# Designing a minibinder against an invasion associated locus B protein

The target, an invasion associated locus B family protein from Hyphomicrobiales: MKIMRLSSLSALSAFVLLAASSPSAAEEELSWHAWAGEGGASLVYGMAESDYVLLSLACESADGPVMLFFPYEPEGAQDGAAYRLTLEAGSQALTIETTGSRMEMDDLFMLEGQLPKGEELKGLLGGTGVLKVSVGKDVTELPLTSAGDAAREFLAVCAP

The starting binder, 64 residues long: DFDELMDGFLKFMGFRMKYYNEVRELAEKGELSPEELKEAKKILKELDKIFLEMLKERNRHFRQ

Structure prediction before any mutation:
């Protein structure tokens, strides 16, 4: 009798597909997250509820600077040294000077600088393609596809 | 609660930035003795340690 045959395997394939749908956690591993309060805001690209963060922006208030934090170790990194950092998305670009800091307890190097608050920043974060972060010859690409609402929330506070 | 944690993080970020800028400005003017500069650098490293812990705490509370 062959009735239990390959047509039933299609149902088993659907069961396997149901098991594969569990990767919703994988789709949430890296994304844009925002928080906005009455005075300041934060925007982060990284893994939710995790120390794994690739880029962080924040402002204490709308009147203050937008701070950038980029955990990245350039070649020959020196504590307190200056590093030029360029953000690019579409036709928009911003270049800033950052200061590097060695966070010795975690063996982490972090670049820190200020972003100008203008149309270039709004264009960079409001785009839909890829945000490129360049330091020297190295380029880190961050997809903007998940940034939409988070970027708007952040910009409404920090760059109105 | 998360809003208080985030507000505290942003305020500490601002304080650390202001302290760093003030130290840099005084050093560029030659208005810090070698002893004062050494102490300021020590304080900056302590602020870095606190800031990193606050960054980690913020990151752990960012939910989907």
């Amino acid at each position: 009798m062959k009735i239990m045959r390959l047509s039933s395997l299609s149902a088993l394939s659907a069961f396997v597909l149901l098991a594969a749908s569990s990767p919703s956690a994988a789709e949430e591993e890296l994304s844009w997250h925002a928080w906005a309060g009455e005075g300041g805001a934060s925007l982060v690209y990284g893994m939710a509820e995790s120390d794994y963060v690739l880029l962080s922006l924040a402002c204490e208030s709308a009147d203050g600077p937008v701070m950038l934090f980029f955990p990245y170790e350039p070649e020959g990194a020196q504590d307190g040294a200056a590093y030029r950092l360029t953000l690019e998305a579409g036709s928009q670009a911003l270049t800033i000077e950052t200061t590097g800091s060695r966070m010795e307890m975690d063996d982490l190097f972090m670049l820190e600088g200020q972003l100008p608050k203008g149309e270039e920043l709004k264009g960079l974060l409001g785009g839909t393609g890829v945000l490129k972060v360049s330091v020297g010859k190295d380029v880190t690409e961050l997809p903007l596809t998940s940034a939409g609402d988070a970027a708007r929330e952040f910009l409404a506070v920090c760059a109105p | 609660d998360f809003d208080e944690l985030m507000d505290g993080f942003l305020k500490f970020m601002g304080f650390r930035m202001k302290y760093y800028n003030e130290v840099r400005e005084l050093a560029e003017k030659g208005e810090l003795s070698p002893e004062e500069l050494k102490e300021a650098k020590k304080i900056l490293k302590e602020l870095d340690k606190i800031f990193l812990e606050m960054l980690k705490e913020r990151n752990r509370h960012f939910r989907q």

The binder's two helices lay across the target's strands, from Trp35 past Phe69 to Glu112, with its tail beside an acidic target loop containing Glu49 and Asp51. All structures and outcomes here were computed, not measured. Every substitution was made in the binder, and each variant was compared with the working design, the best one so far.

## Arginine in place of Met17

Met17, in the first helix, rested on target Pro65 and Met67. The ranking held level, so methionine stayed. Arginine kept both contacts, probably through its long hydrocarbon stem.

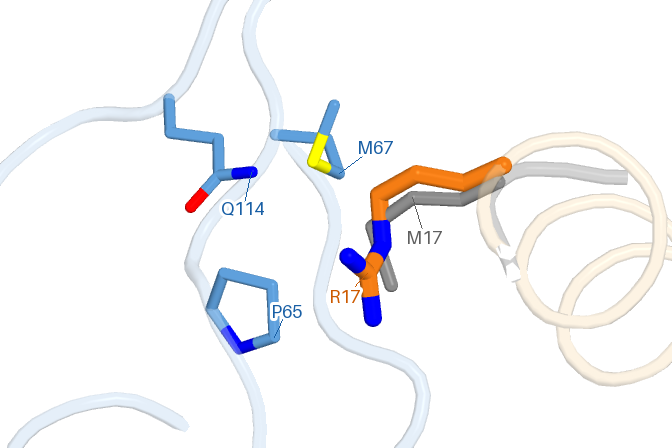
Arginine at 17 near Pro65, Met67 and Gln114, with the old side chain gray, the new orange and target residues blue. Here and below, any dashes link polar atoms that lie close in one sampled model; a bond that most other predictions lack is treated as absent in the text.

## Substitutions at Asp3, Lys11, Met13 and Asp48

Tyrosine went in place of Asp3, asparagine of Lys11, isoleucine of Met13 and valine of Asp48. On the target, Asp3 had hydrogen-bonded to Trp35, Lys11 grazed Glu60, Met13 nestled among Ala58, Cys59, Glu60, Met67 and Phe69, and Asp48 touched Met103.

The variant ranked far lower and was dropped. It had no reliable placement, and no single substitution could be blamed.

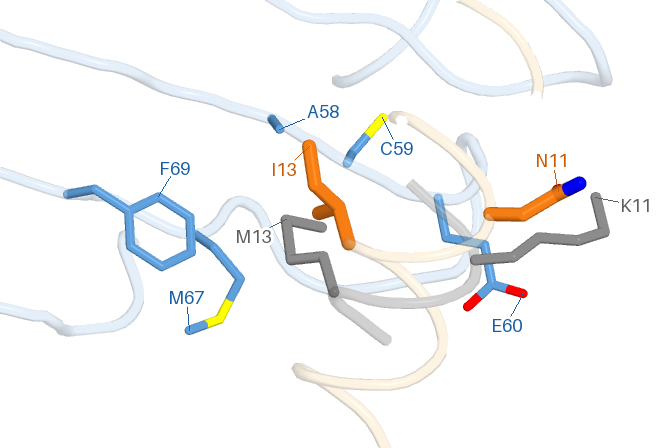
Isoleucine at 13 and asparagine at 11, with target Ala58, Glu60, Met67 and Phe69.

## Substitutions at Arg16, Asp48, Phe62 and Gln64

This variant put glutamate in place of both Arg16 and Gln64, serine of Asp48 and aspartate of Phe62. Arg16 had paired with target Glu112, Asp48 met Met103, Phe62 covered His33 through Trp35 and Val44, and Gln64 brushed Ala48.

The modelled interface deteriorated sharply, and the set was discarded. The binder shifted, Glu16 finding target Arg5 and Ser48 reaching Ala34 and Ser42. The newly acidic tail lost contact, possibly repelled by the acidic loop.

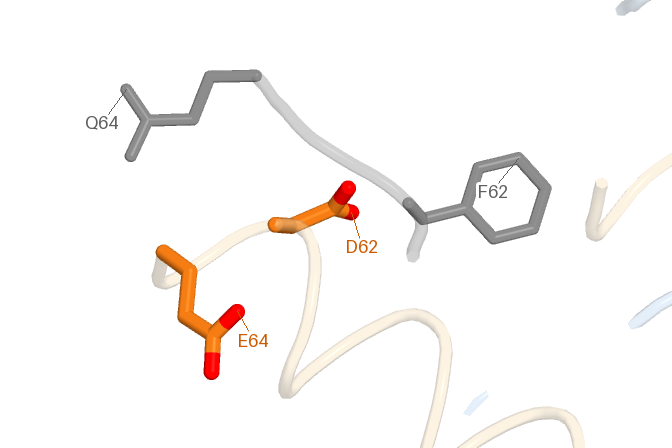
Aspartate at 62 and glutamate at 64, with the old binder laid onto the new pose.

## Tyrosine in place of Phe9

Phe9, in the first helix, only skimmed target Ala58. The modelled interface improved, and this became the working design. Tyr9 lightly touched target Ser42, Ser56, Ala58 and Phe69, while binder Asn59 gained a hydrogen bond to the target's Met47 backbone. A hydroxyl may suit the neighbouring serines, although no bond to them appeared.

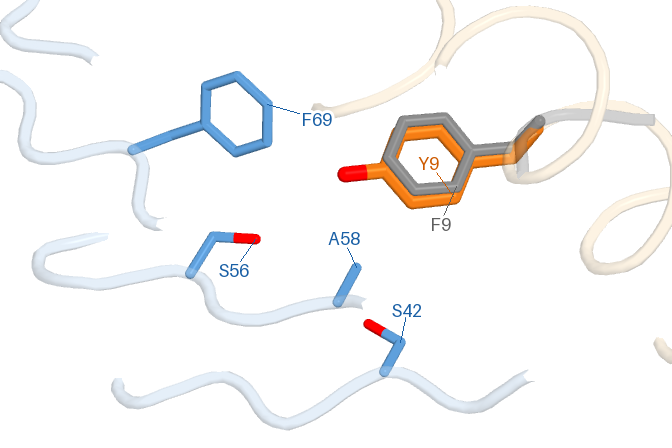
Tyrosine at 9 among target Ser42, Ser56, Ala58 and Phe69.

## Phenylalanine in place of Leu10

Leu10 sat against target Trp35, Gly40 and Ala41. The variant ranked much lower, so leucine remained. The ring additionally reached target Ser42 and Glu60, but binder Asp3 stopped packing on Trp35, suggesting that the extra bulk disturbed the helix's seating.

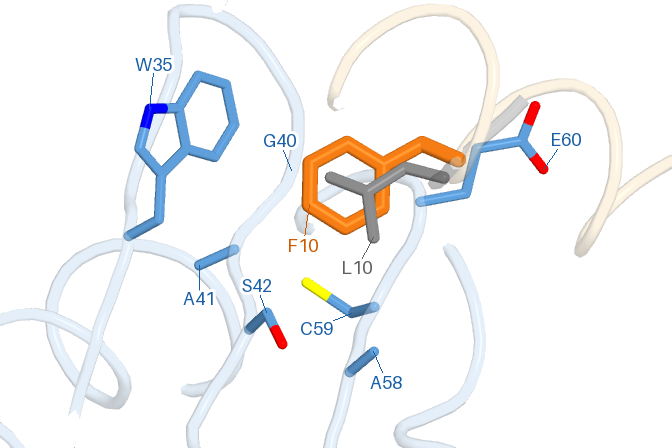
Phenylalanine at 10 near target Trp35, Gly40, Ala41, Ser42 and Glu60.

## Methionine in place of Asp3

Asp3 both leaned on and hydrogen-bonded to target Trp35. The modelled interface deteriorated greatly, and aspartate was retained. No dependable pose emerged, perhaps because methionine is a poor substitute for a carboxylate as a hydrogen-bond acceptor.

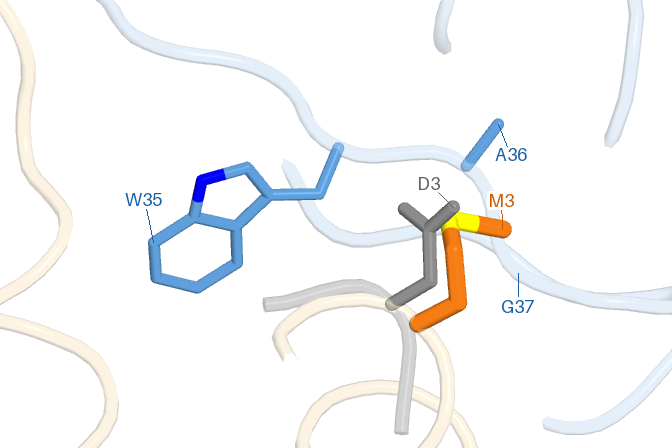
Methionine at 3 beside target Trp35, Ala36 and Gly37.

## Valine in place of Leu55

Leu55, in the second helix, touched target Val53. The ranking hardly moved, and leucine stayed. The shorter valine made no lasting contact, so this packing seemed dispensable.

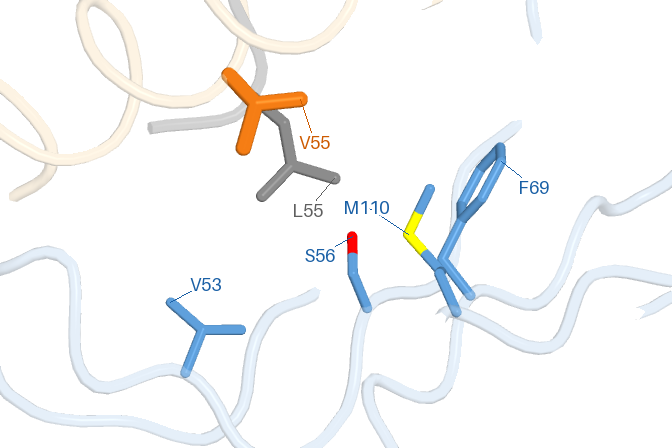
Valine at 55 with target Val53, Ser56, Phe69 and Met110.

## Isoleucine in place of Asp7

Asp7 lay at the edge of target Trp35. This variant ranked far lower and was set aside. Isoleucine packed against target Trp35 and Glu38, while binder Leu55 and Asn59 lost contacts. The local packing did not explain so large a fall.

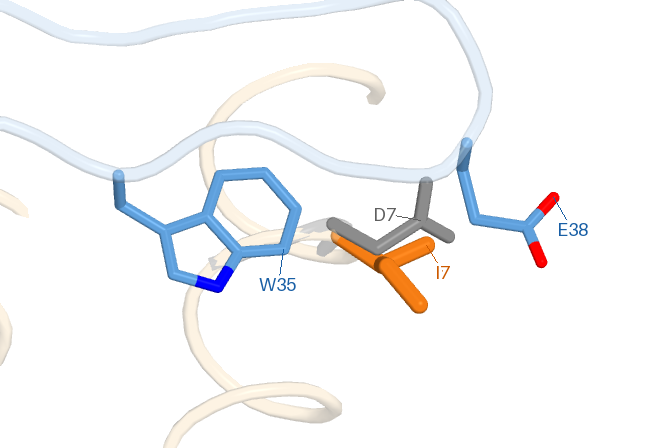
Isoleucine at 7 near target Trp35 and Glu38, with the old binder laid onto the new pose.

## Substitutions at Leu10, Leu52, Lys56 and Asn59

Phenylalanine went in place of Leu10, Leu52 and Asn59, and arginine in place of Lys56. On the target, Leu10 had adjoined Trp35, Leu52 touched Met103, Asp106 and Leu108, Lys56 paired with Asp106, and Asn59 hydrogen-bonded to the loop backbone.

The modelled interface deteriorated steeply, and none was kept. The pose was uncertain. Phe10 had already been costly alone, leaving the others' effects unknown.

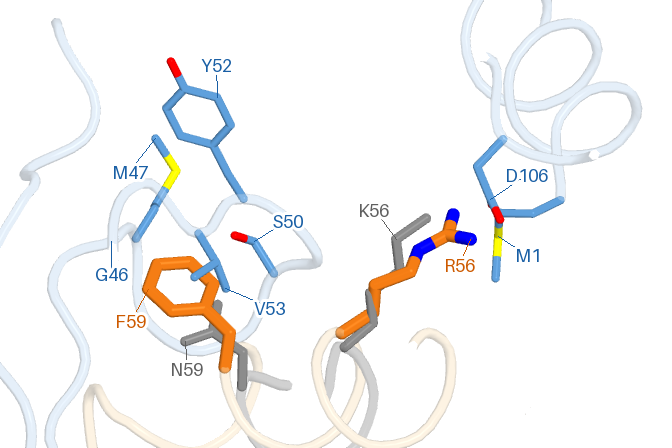
Phenylalanine at 59 and arginine at 56 near target Met47, Ser50, Tyr52 and Asp106, laid onto the earlier pose.

## Aspartate in place of Tyr9

Tyr9 brushed target Ser42, Ser56, Ala58 and Phe69. The variant ranked far lower, so tyrosine stayed. Aspartate held no contact, and binder Met13 lost target Ala58, Cys59 and Glu60. A short, charged side chain probably suited this uncharged patch poorly.

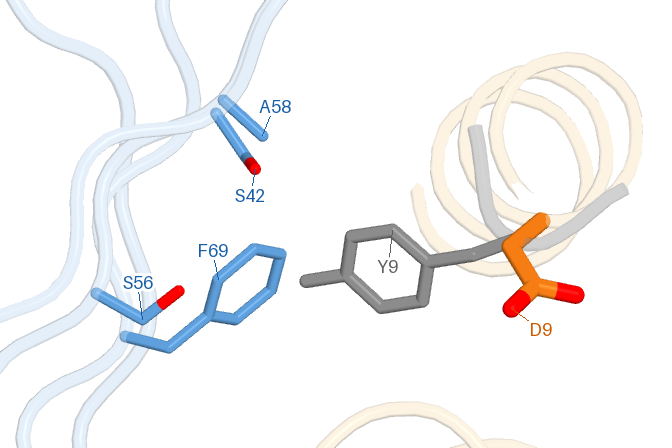
Aspartate at 9 with target Ser42, Ser56, Ala58 and Phe69.

## Tryptophan in place of Tyr9

The same lightly touching tyrosine gave way to a double ring. The modelled interface deteriorated markedly, and tyrosine was again retained. Tryptophan pressed on target Ala58 and Phe69, but binder Asp3, Leu55 and Asn59 lost contacts. The space seemed to fit a single ring best.

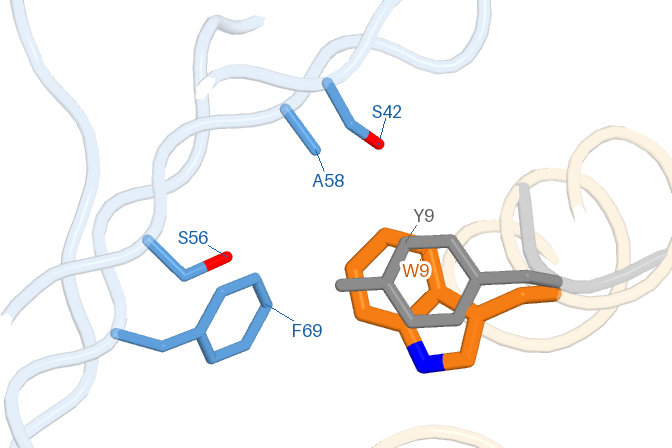
Tryptophan at 9 with target Ser42, Ser56, Ala58 and Phe69.

## Substitutions at Leu10, Asp48, Arg60 and Arg63

Alanine went in place of Leu10, glutamate of both Asp48 and Arg63, and glutamine of Arg60. Their main target partners had been Trp35 for Leu10, Met103 for Asp48, Asp51 for Arg60 and, faintly, Glu49 for Arg63.

The variant ranked lower and was dropped. The binder repositioned, with Ala10 on target Met103, Glu48 by Trp35, and positions 60 and 63 detached. Reduced packing and lost positive charge may both have contributed.

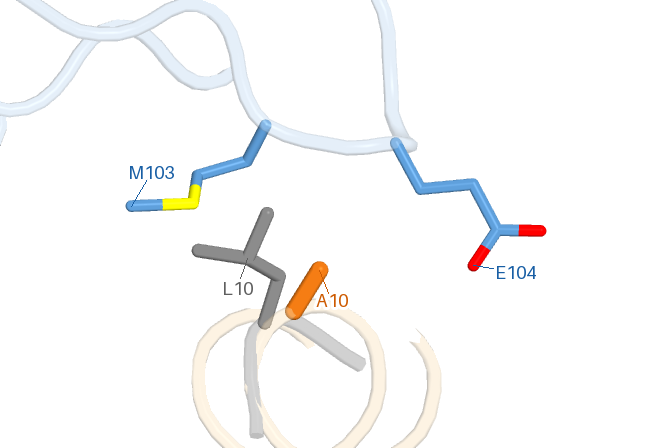
Alanine at 10 near target Met103 and Glu104, with the old binder laid onto the new pose.

## Arginine in place of Lys45

Lys45, in the second helix, formed a salt bridge with target Asp79. The modelled interface deteriorated, so lysine remained. Arginine carried the same charge yet found no steady partner, suggesting that the bridge also depended on shape.

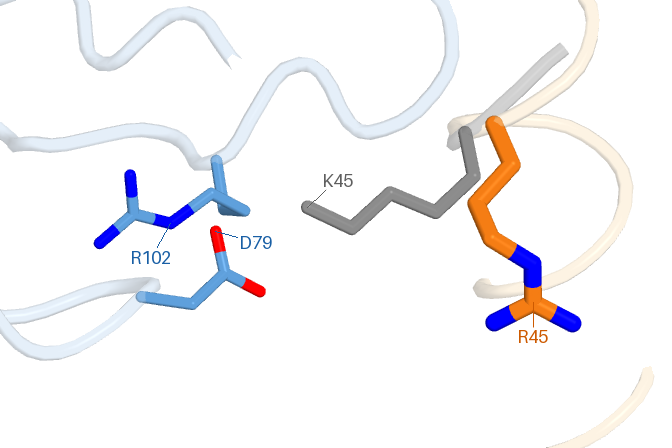
Arginine at 45 near target Asp79 and Arg102.

## Substitutions at Leu10, Arg16, Asp48 and Phe51

Here phenylalanine went in place of Leu10, isoleucine of Arg16, lysine of Asp48 and tryptophan of Phe51. The originals had met target Trp35, Glu112, Met103 and Phe69, respectively.

The variant ranked much lower and was discarded. It had no trustworthy pose, and Phe10 alone might have accounted for the fall.

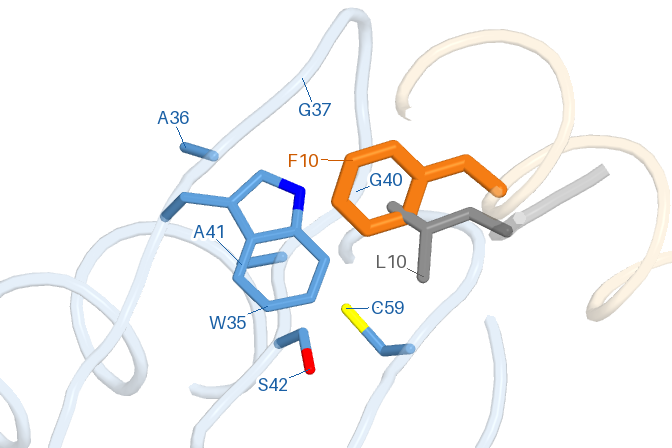
Phenylalanine at 10 near target Trp35, Gly40, Ala41 and Cys59.

## Glutamine in place of Arg60

Arg60 touched target Ser50 and formed a salt bridge with Asp51. The ranking was essentially unchanged, and arginine stayed. Glutamine merely grazed the loop, so the bridge appeared optional, perhaps offset by new hydrogen bonds from binder Asn59.

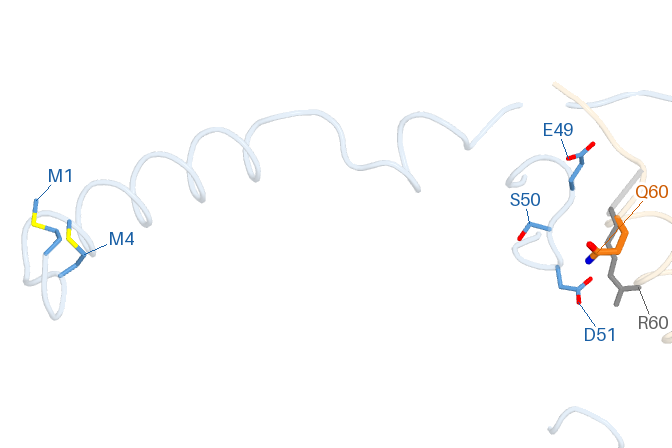
Glutamine at 60 beside target Glu49, Ser50 and Asp51.

## Methionine in place of Phe62

Phe62, in the tail, covered target His33 through Trp35, Val44 and Ala48. The variant ranked about level and was not adopted. Methionine kept His33, Val44 and a backbone hydrogen bond to Glu49, which apparently sufficed.

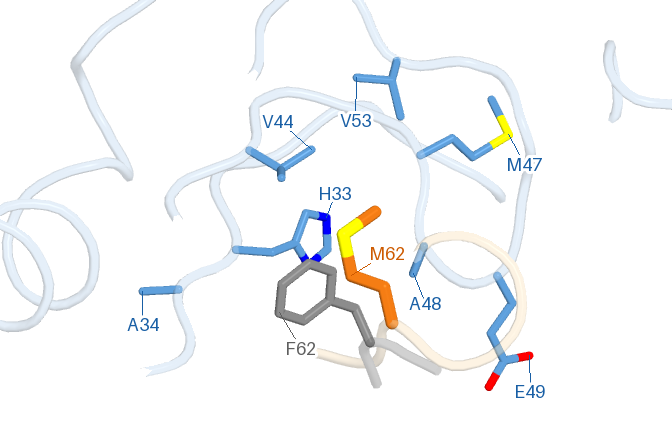
Methionine at 62 near target His33, Val44 and Glu49.

## Histidine in place of Asn59

Asn59 hydrogen-bonded to the backbone of target Met47, Glu49, Ser50 and Tyr52. The modelled interface deteriorated heavily, and asparagine was kept. Histidine packed on target Val44, Ser50 and Val53 but bonded only through its own backbone. Its ring probably could not mimic the compact amide.

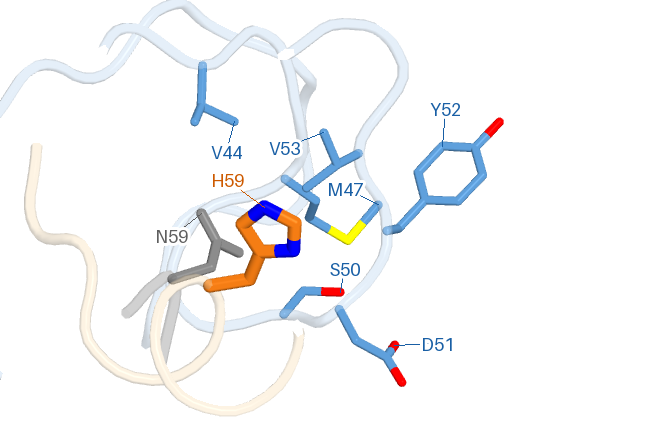
Histidine at 59 among target Val44, Met47, Ser50, Tyr52 and Val53.

## Substitutions at Met17, Lys18, Tyr20 and Glu53

Arginine went in place of Met17, glutamate of Lys18, and lysine of both Tyr20 and Glu53. Met17 had touched target Met67, Lys18 and Tyr20 lacked steady partners, and Glu53 sat near the like-charged target Asp106.

The modelled interface improved, and all four were carried forward. Arg17 formed a salt bridge with target Glu60, as did Lys20 with Glu112, while Glu18 and Lys53 made no lasting contact. Better charge matching was the likely reason, but no substitution could be credited individually, and Arg17 alone had earlier been neutral.

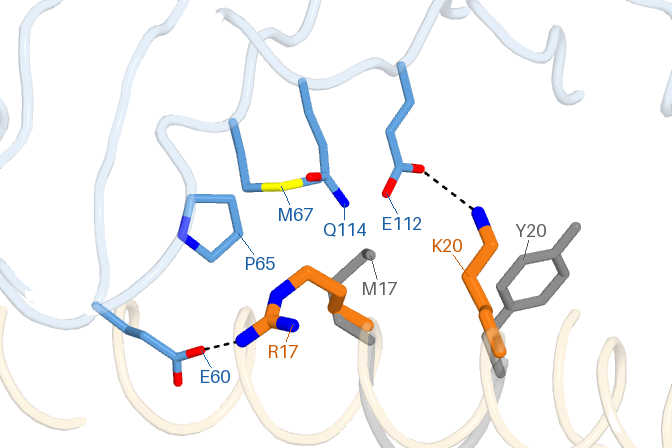
Arginine at 17 and lysine at 20 with target Glu60, Pro65, Met67 and Glu112.

## What this target wants from a binder

The best design, which ranked far above the start and had a confidently predicted interface: DFDELMDGYLKFMGFRREYKNEVRELAEKGELSPEELKEAKKILKELDKIFLKMLKERNRHFRQ

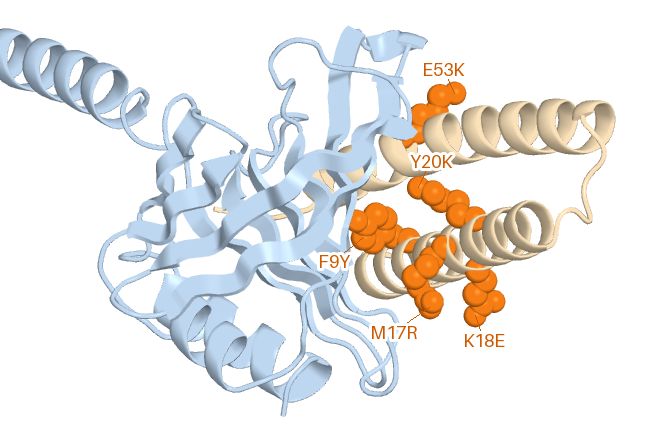
The final complex, target pale blue and binder pale orange, with side chains that differ from the start as orange spheres.

The predictions favored a closely fitted first helix, with Asp3 and Leu10 against target Trp35, Asp7 nearby, and tyrosine at 9. Binder Met13, Phe51 and Leu52 supplied further hydrophobic packing, though none was tested alone. In the second helix, the models preferred Asn59 bonding to the target's loop backbone and Lys45 reaching target Asp79.

Positive side chains facing target Glu60 and Glu112, along with removal of the acid near Asp106, were favored as a group. Binder positions 55, 60 and 62 tolerated valine, glutamine and methionine, respectively.

The predictions argued against hydrophobic replacements at 3 and 7, aspartate or tryptophan at 9, arginine at 45, and rings at 10 or 59, even when the new side chain touched more of the target.